The target is ribonuclease P protein component 4 from Candidatus Methanoliparales, and the chain shown may be only one domain of it. Ribonuclease P is the enzyme that trims the leader from precursor transfer RNA.

Target sequence: MRREKILRRDMAKERIGILFKMAEKTFDESPKMSDHYIGIARKISMRYNVRFDKEQRRRICHRCYSFLVPGANCRVRIGGKHVTVSCLNCGGCMRYQYNTRRI

The binder is a nanobody, numbered sequentially along the chain rather than by an antibody scheme.

Starting binder sequence: QVQLQESGGGLVQAGDSLRLSCAASGRTSSIKRMGWFRQAPGKEREFVAASGRVNLYTDSVKGRFTISRNNAKNTVYLQMNSLKPEDTAVYYCVADTKGKKGLLAFEDDVDYWGQGTQVTVSS

Here is the predicted structure of the unmutated complex.
Amino acid sequence: MRREKILRRDMAKERIGILFKMAEKTFDESPKMSDHYIGIARKISMRYNVRFDKEQRRRICHRCYSFLVPGANCRVRIGGKHVTVSCLNCGGCMRYQYNTRRI
Amino acid sequence: QVQLQESGGGLVQAGDSLRLSCAASGRTSSIKRMGWFRQAPGKEREFVAASGRVNLYTDSVKGRFTISRNNAKNTVYLQMNSLKPEDTAVYYCVADTKGKKGLLAFEDDVDYWGQGTQVTVSS
Repeated sequence: MRREKILRRDMAKERIGILFKMAEKTFDESPKMSDHYIGIARKISMRYNVRFDKEQRRRICHRCYSFLVPGANCRVRIGGKHVTVSCLNCGGCMRYQYNTRRI
Repeated sequence: QVQLQESGGGLVQAGDSLRLSCAASGRTSSIKRMGWFRQAPGKEREFVAASGRVNLYTDSVKGRFTISRNNAKNTVYLQMNSLKPEDTAVYYCVADTKGKKGLLAFEDDVDYWGQGTQVTVSS
């Protein structure tokens, strides 16, 4: 039971990682397909209770869940102690602090 | 394995320009993006610039610094104009690999660090 659950979660993490790589690869040809891959990754995350890592969370809009590519569908501003990512699809704004110190 | 070697640092006066270079060697086909961080004395390392689909800059250097990259030579450049004393720091070349998903704006996005080159701007 517990061992099987751990294996399912590890497989889910790997599948999510693959989907993010596919979203990156396909974005220039089809941003909609990139968003579709992110949609699948979100379903896996919810089904197996596996959270996205920091890098993954920074690459999706937290409001509309578009896959974000700086210079295409989001703007990145870096100032002070913050990185601000503005989604151009929905106007969502994500702010990330430098040196969160794992706290 | 990737090695990053910076060059072009030095001592200059406020208002001067410097051009930093960083050459990558080793398994350079694995490199996705290149960029620059810096660390002033007594401060934490901070992002300066990254080369990509669009070039990213920290606000304090926008309009003064320009990043460029020669992909064929695996070399990134940082043209630093209108230098200020607050630009004094060790400048580190950085790179990430094709498996990386981040923006190269955070230290945890960095796969490879150079040794650093000192830039000192006197008033």

The site poses a mixed chemical problem. Its helices carry acids (E24, D28, E55) close to bases (K54, R58, R59), so a charge that suits one residue may repel its neighbour. Beside them lie strands and a loop with nonpolar and aromatic surface: V76, I78, V83 and Y96 on the strands, V69 and P70 in the loop, and Y98 just beyond. A binder must therefore pair charges and cover greasy surface at once. The starting nanobody attempts this with R53 facing D28, D59 facing R77, D108 and D109 facing R58, and F106 set among R58, V83, Y96 and Y98. Whether a mutation strengthens, weakens or preserves binding is judged here by computation, as are the structures themselves; nothing is measured.

The first round combines two CDR2 mutations, L56V and Y57W. In the baseline, L56 packs against V76 and I78 of the target, while Y57 makes only slight contact with I78. Introducing the pair into the binder is predicted to lower its affinity for the target by a wide margin, and the baseline stands. The variant yields no reliable model of the complex, so its contacts cannot explain the loss or divide it between the two mutations.

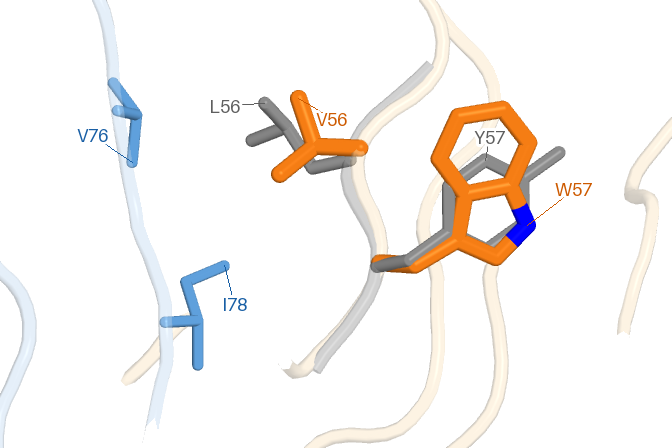
Close-up of L56V and Y57W near V76 and I78, with the old side chains gray, the new ones orange and the target's residues blue, the variant being laid onto the earlier design's pose. In every panel, a dashed line is a polar contact in that particular model; a bond that most other predictions lack is treated as absent in the text.

The next round pairs D59F in CDR2 with F106V in CDR3. D59 forms a salt bridge with R77 and pairs with I78 backbone to backbone; F106 covers R58, V83, Y96 and Y98. Taken together, the two mutations may well leave the binder holding the target far less tightly than the baseline, by prediction, and they are dropped. Again no dependable pose emerges. Phenylalanine cannot replace the charge that R77 meets, which probably contributes, though F106V is not separated from it.

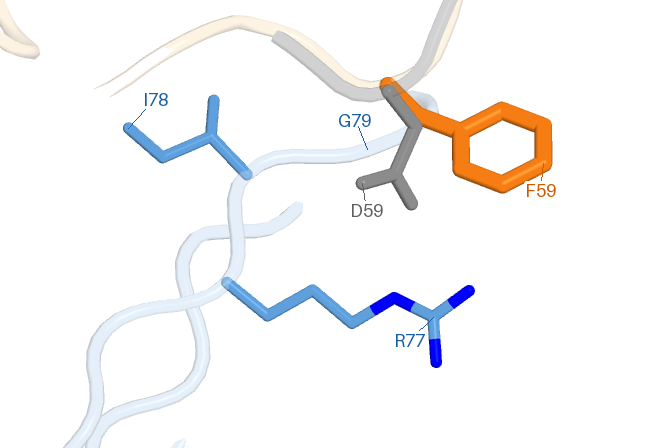
Close-up of D59F near R77, I78 and G79, with the variant laid onto the earlier design's pose.

Two CDR3 mutations follow, G99D and F106L. G99 only grazes K21, and F106 has the aromatic and nonpolar contacts just described. Think of the pair as a predicted downgrade to binding, one that leaves the baseline in place. D99 does gain a salt bridge with K21, but L106 no longer reaches Y96, and L103 loses its packing on R59. A likely reason is that leucine, lacking an aromatic ring, covers this patch less well.

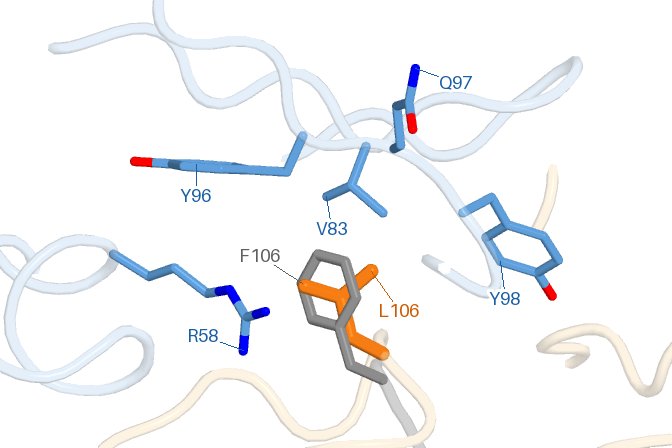
Close-up of F106L near R58, V83, Y96, Q97 and Y98.

K100E and A105V, both in CDR3, come next. K100 forms a salt bridge with E55, and A105 makes a backbone hydrogen bond to Y98. Carrying both mutations, the complex with the target is computed to be more stable than the baseline, so this double mutant becomes the new baseline. V105 now packs on I78 and V83, a plausible gain for a larger nonpolar side chain. E100 merely grazes E24, while K98 takes up packing on E55. There are costs elsewhere: K32 loses its salt bridge with E24, L56 its packing on I78, and K101 its backbone hydrogen bond to R59. The contacts do not show why giving up the K100 salt bridge is tolerated, and the credit cannot be divided.

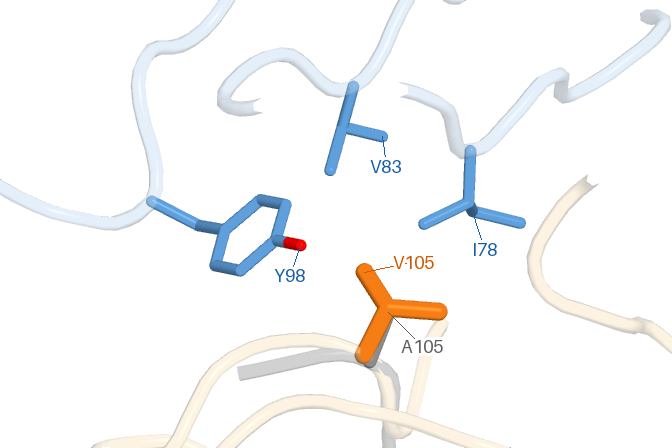
Close-up of A105V near I78, V83 and Y98.

The following round joins R53V in CDR2 to D108A in CDR3. In the new baseline, R53 bridges D28 and packs on V69, while D108 bridges K54 and R58. With the baseline as the point of comparison, the predicted binding outcome is a loss, and neither mutation is kept. V53 and A108 hold no steady contact with the target, and a new hydrogen bond from E44 to N99 does not compensate. Losing charged partners on both sides of the site is the probable cause.

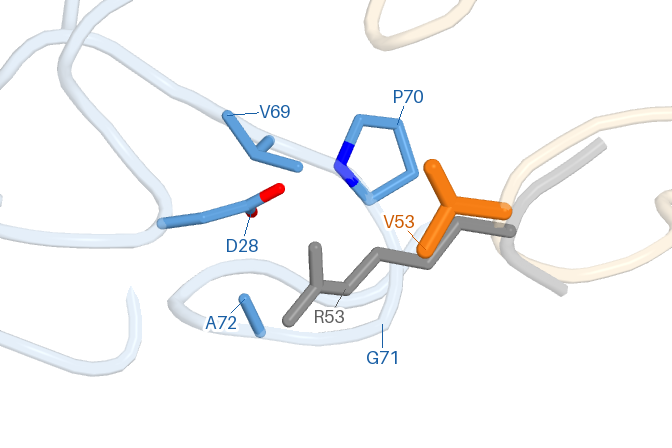
Close-up of R53V near D28, V69, P70, G71 and A72.

V54P and Y57E return to CDR2. V54 packs on P70 and G71; Y57 still does little more than brush I78. Introducing the two into the binder is expected to lower its affinity for the target severely, and the baseline is unchanged. Yet P54 packs on the same two residues, and E57 touches I78 as lightly as tyrosine does. The listed contacts therefore leave the loss unexplained.

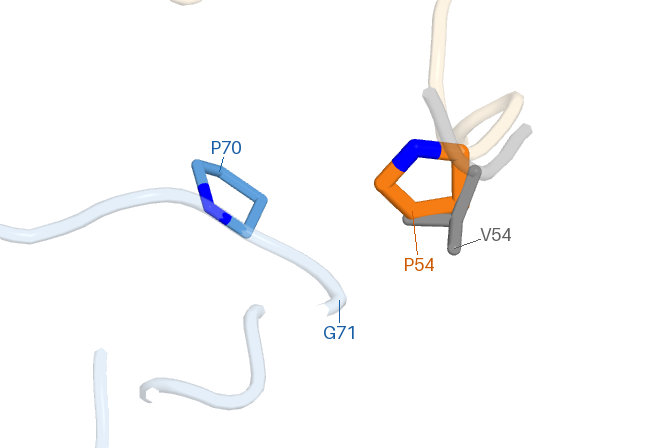
Close-up of V54P near P70 and G71.

The same two positions change again, to V54H and Y57W. The old contacts are as before: V54 against P70 and G71, Y57 slightly against I78. As modelled, this variant may well bind the target much less tightly than the baseline, which is retained. H54 packs on V69 and G71 but gives up P70, while W57 gains nothing and K101 adds packing on E55. A polar histidine is perhaps a poorer match than valine for this nonpolar loop, though Y57W may share the blame.

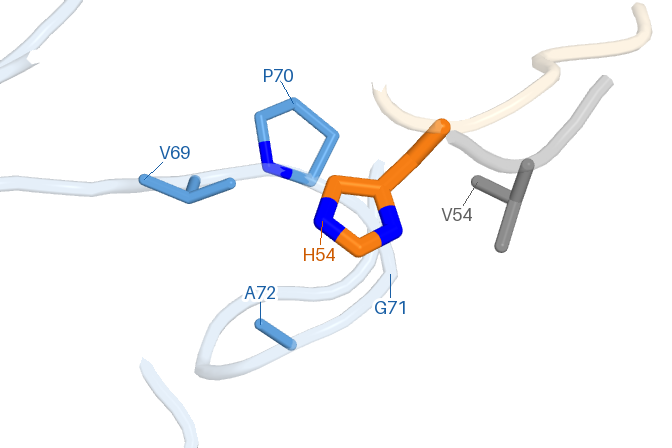
Close-up of V54H near V69, P70, G71 and A72.

Next come D59Q in CDR2 and K101N in CDR3. D59 bridges R77, pairs with the I78 backbone and packs on G79; K101 bridges D28 and packs on E24, F27 and V69. Think of this pair as neutral for binding, according to the prediction; it is not carried forward. Q59 keeps the backbone pairing but not the salt bridge, and N101 hydrogen-bonds to E24 and, through its backbone, to E24 and R59. L56 loses V76, and T58 loses its hydrogen bond to the backbone of I78. The new polar contacts of N101 may offset the lost charge pairs.

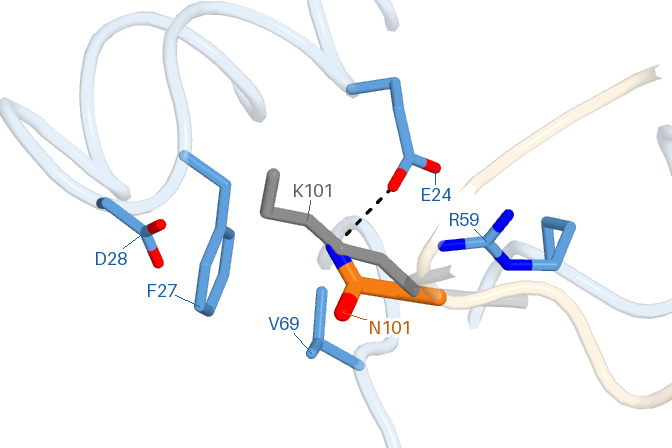
Close-up of K101N near E24, F27, D28, R59 and V69.

V54W and T58F put two aromatic residues into CDR2. V54 packs on P70 and G71, and the T58 side chain hydrogen-bonds to the backbone of I78. Carrying them, the complex with the target is predicted to be far less stable than the baseline, so both are discarded. W54 packs only on V69, and F58 packs on I78 without the hydrogen bond. L56 moves from V76 to P70, D59 loses G79 and V105 loses V83, although K101 gains a salt bridge with D53. The bulk of the new rings probably disturbs their neighbours.

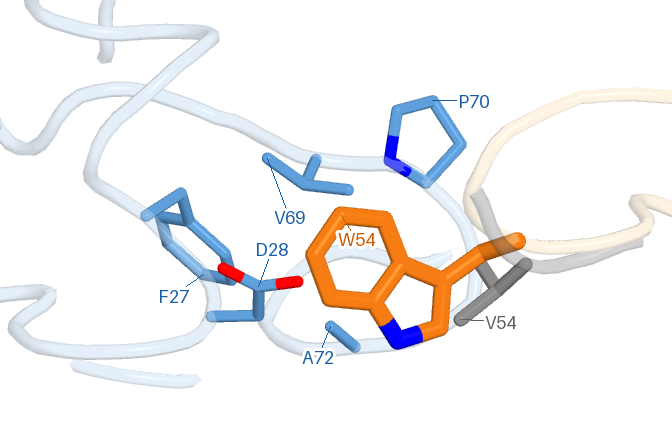
Close-up of V54W near F27, D28, V69, P70 and A72, with the old binder laid onto the new pose.

R53Y and D59Y then replace two charged CDR2 residues with tyrosine. R53 bridges D28 and packs on V69; D59 bridges R77, packs on G79 and pairs with the I78 backbone. Set against the baseline, the computed binding outcome is a heavy loss, and the baseline remains. Y53 only skims D28, P70 and A72, Y59 keeps just the backbone pairing, and T58 loses its hydrogen bond. Tyrosine is uncharged at neutral pH, so neither salt bridge can be replaced in kind.

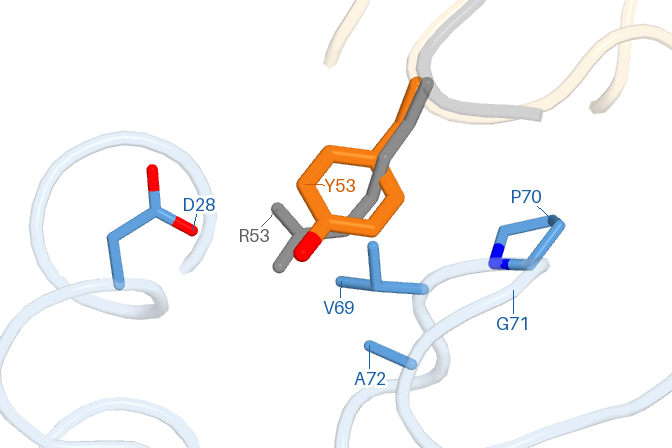
Close-up of R53Y near D28, V69, P70, G71 and A72.

K101N reappears in CDR3, now with F106Y. K101 bridges D28 and packs on E24, F27 and V69, while F106 packs on R58, V83 and Y96. Introducing these mutations into the binder is predicted to lower its affinity for the target, and they go no further. Y106 gains Y98, E107 pairs with the Y98 backbone, and N101 hydrogen-bonds to E24, so the contacts do not account for the result. Since K101N is tolerated beside D59Q, the added hydroxyl of Y106 is a suspect, but not an isolated one.

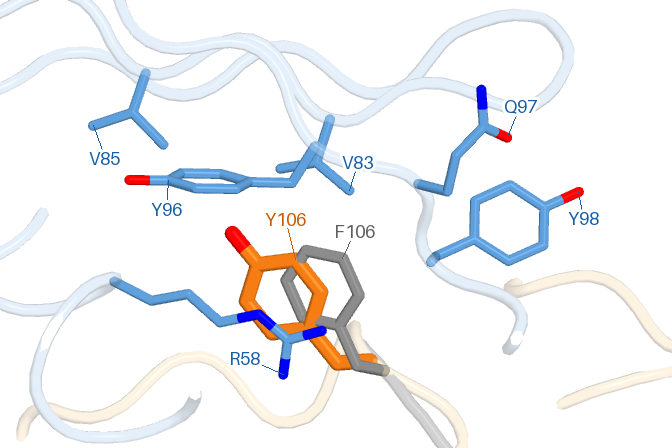
Close-up of F106Y near R58, V83, V85, Y96, Q97 and Y98.

D59A is next combined with G102S in CDR3. D59 has its salt bridge to R77, its backbone pairing with I78 and its packing on G79; G102 lies lightly against R59 and P70. By prediction, this variant may well bind the target less tightly than the baseline, which continues unaltered. A59 retains only the backbone pairing, and S102 touches R59 alone, again lightly. Alanine has no charge to offer R77, a likely part of the loss.

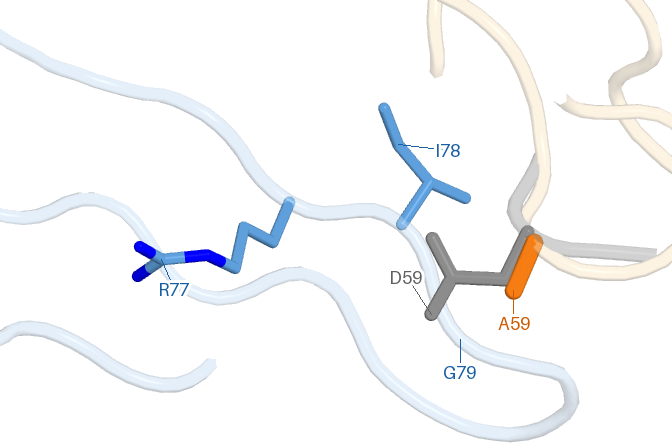
Close-up of D59A near R77, I78 and G79.

D59W and F106A form the following round. D59 makes the same three contacts, and F106 covers R58, V83 and Y96. Think of the pair as a large predicted downgrade to binding, after which the baseline still holds. No trustworthy pose results, so no new contacts can be read. The mutations remove a charge and an aromatic ring together, and either removal could matter.

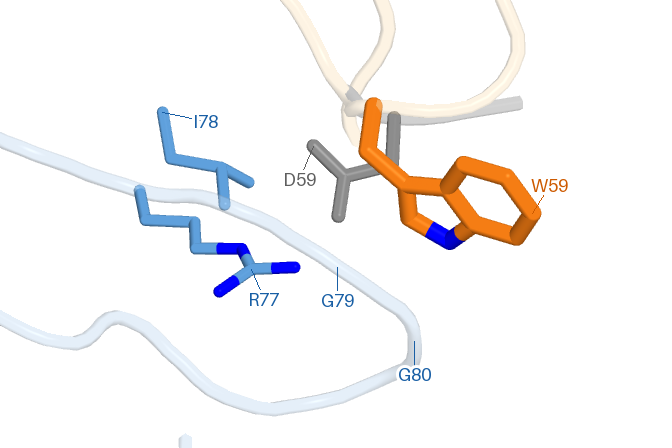
Close-up of D59W near R77, I78, G79 and G80, with the modelled mutant side chain in place of aspartate.

D59N is then tried, again beside G102S. Aspartate's bridge to R77 is at stake once more, as are the slight contacts of G102 with R59 and P70. Carrying both mutations, the complex with the target is computed to be less stable than the baseline, and neither is adopted. N59 keeps the backbone pairing and packs on I78 and G79, but T58 loses its hydrogen bond and S102 only grazes R59. Asparagine is close to aspartate in size, so the missing charge is a reasonable suspect.

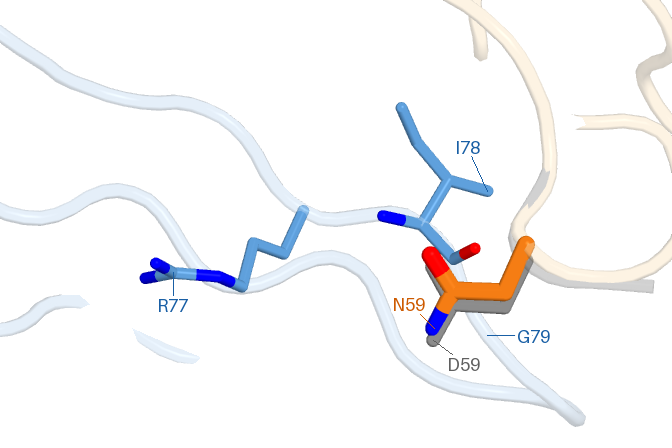
Close-up of D59N near R77, I78 and G79.

The next CDR2 pair is R53P and D59S. R53 bridges D28 and packs on V69, and D59 bridges R77 besides its contacts with I78 and G79. Measured against the baseline only in the computational sense, the binding outcome is a severe loss, and the baseline persists. P53 makes no steady contact. S59 keeps the backbone pairing and adds a side-chain hydrogen bond to the backbone of I78, while L56 loses V76. Two salt bridges vanish together, and the one new hydrogen bond probably cannot repay them.

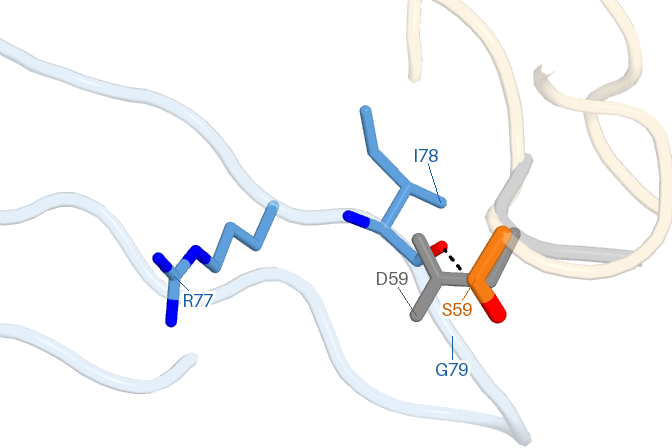
Close-up of D59S near R77, I78 and G79.

D59R accompanies D109Y in CDR3. D59 bridges R77 as before; D109 bridges R58 but also lies near E55, a like charge. Introducing the two is expected to lower the binder's affinity for the target drastically, and they are rejected. The binder shifts in its pose, R59 keeps only the backbone pairing, and K98 loses E55. Y109 does pack on E55 and hydrogen-bond to R58. Placing a positive charge where R77 needs a negative one is the plainest explanation available, though D109Y is not excluded.

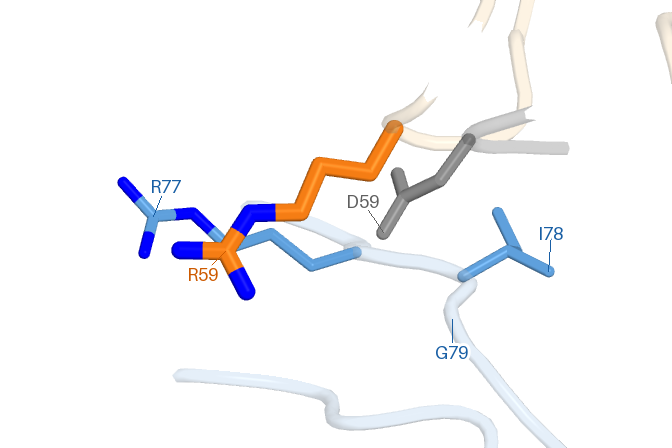
Close-up of D59R near R77, I78 and G79.

Another CDR3 pair, K98Y and G102D, follows. K98 packs on E55, and G102 lightly touches R59 and P70. In the model's estimate, the variant may well bind the target less tightly than the baseline, so the baseline is kept. Y98 of the binder finds no steady contact, and D102 only brushes R59 despite its opposite charge. K32 regains its salt bridge with E24 but also sits near R59, a like charge. The lost packing of K98 may contribute.

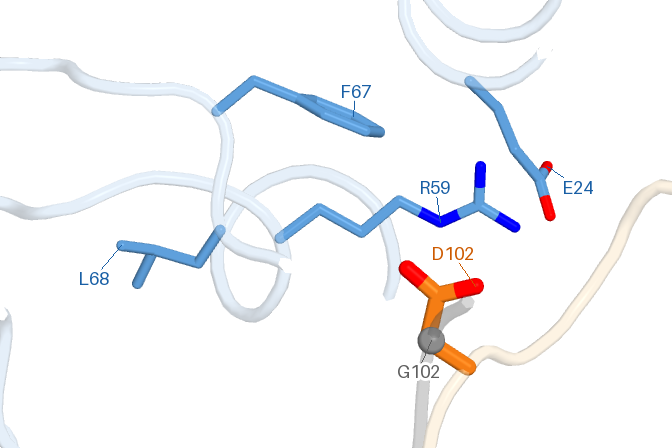
Close-up of G102D near E24, R59, F67 and L68.

L103F and L104G alter neighbouring CDR3 residues. L103 packs on P70 and V76, whereas L104 has no steady contact with the target. Think of the pair as a predicted upgrade to binding; both mutations enter the baseline. F103 now packs on R58, R59, L68, P70, V76 and V85, and G104 remains without contact. E100 gains packing on F20, and K101 gains a salt bridge with D53 and packing on E55, while K98 loses E55. The broader reach of the aromatic ring is the likely benefit, but any contribution from L104G is unresolved.

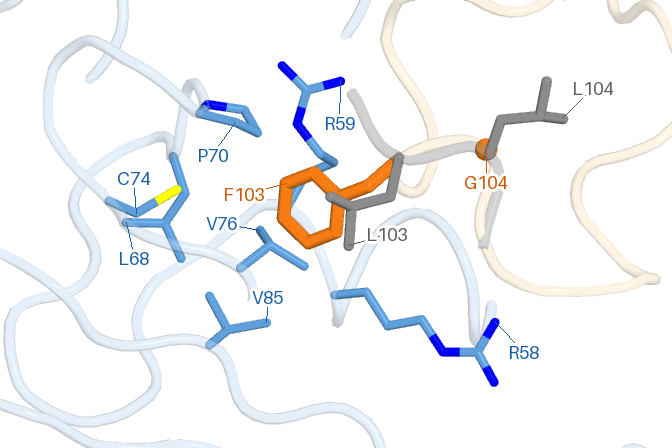
Close-up of L103F and L104G near R58, R59, L68, P70, C74, V76 and V85.

The overall best design therefore carries K100E, L103F, L104G and A105V, and it is predicted to bind far better than the starting nanobody, through a confidently modelled interface.

Final binder sequence: QVQLQESGGGLVQAGDSLRLSCAASGRTSSIKRMGWFRQAPGKEREFVAASGRVNLYTDSVKGRFTISRNNAKNTVYLQMNSLKPEDTAVYYCVADTKGEKGFGVFEDDVDYWGQGTQVTVSS

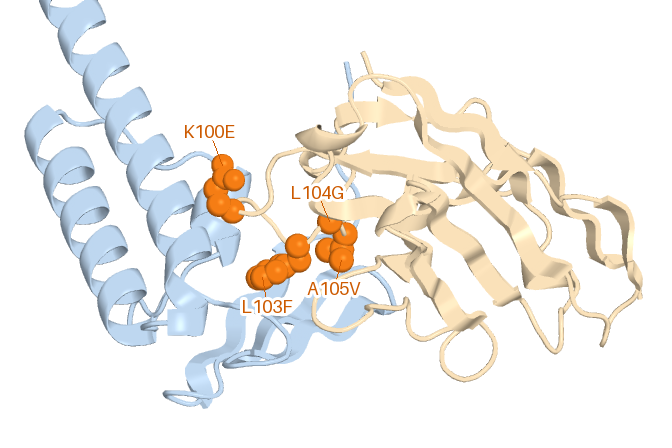
The whole final complex, with the target pale blue, the binder pale orange and the side chains that differ from the start shown as orange spheres.

What this target wants, as far as the predictions go, is nonpolar cover framed by well-placed charges. In CDR3, they favor phenylalanine at 103, spreading over P70, V76 and the neighbouring arginines, and valine at 105, against I78 and V83, though each arrives with a partner mutation. Phenylalanine at 106 is best kept: valine, leucine, tyrosine and alanine all accompany losses. In CDR2, arginine at 53 suits D28, and valine, tyrosine and proline there all coincide with weaker predicted binding. Aspartate at 59 suits R77; most replacements accompany losses, but glutamine holds level beside K101N, so the salt bridge is helpful rather than proven essential. An acid at 108 can meet K54 and R58, on the evidence of one paired test.

The predictions also favor leaving valine at 54, where proline, histidine and tryptophan all fare badly in combination, and glycine at 102, whose backbone hydrogen-bonds to E55 and R59 in the final model. Y57 deserves the same caution, although its slight contacts do not say why. The things to avoid are uncharged or reversed side chains opposite R77, loss of the positive charge opposite D28, and bulky rings at 54. A new salt bridge or hydrogen bond is no guarantee either: several variants gain one and are still predicted to bind less well.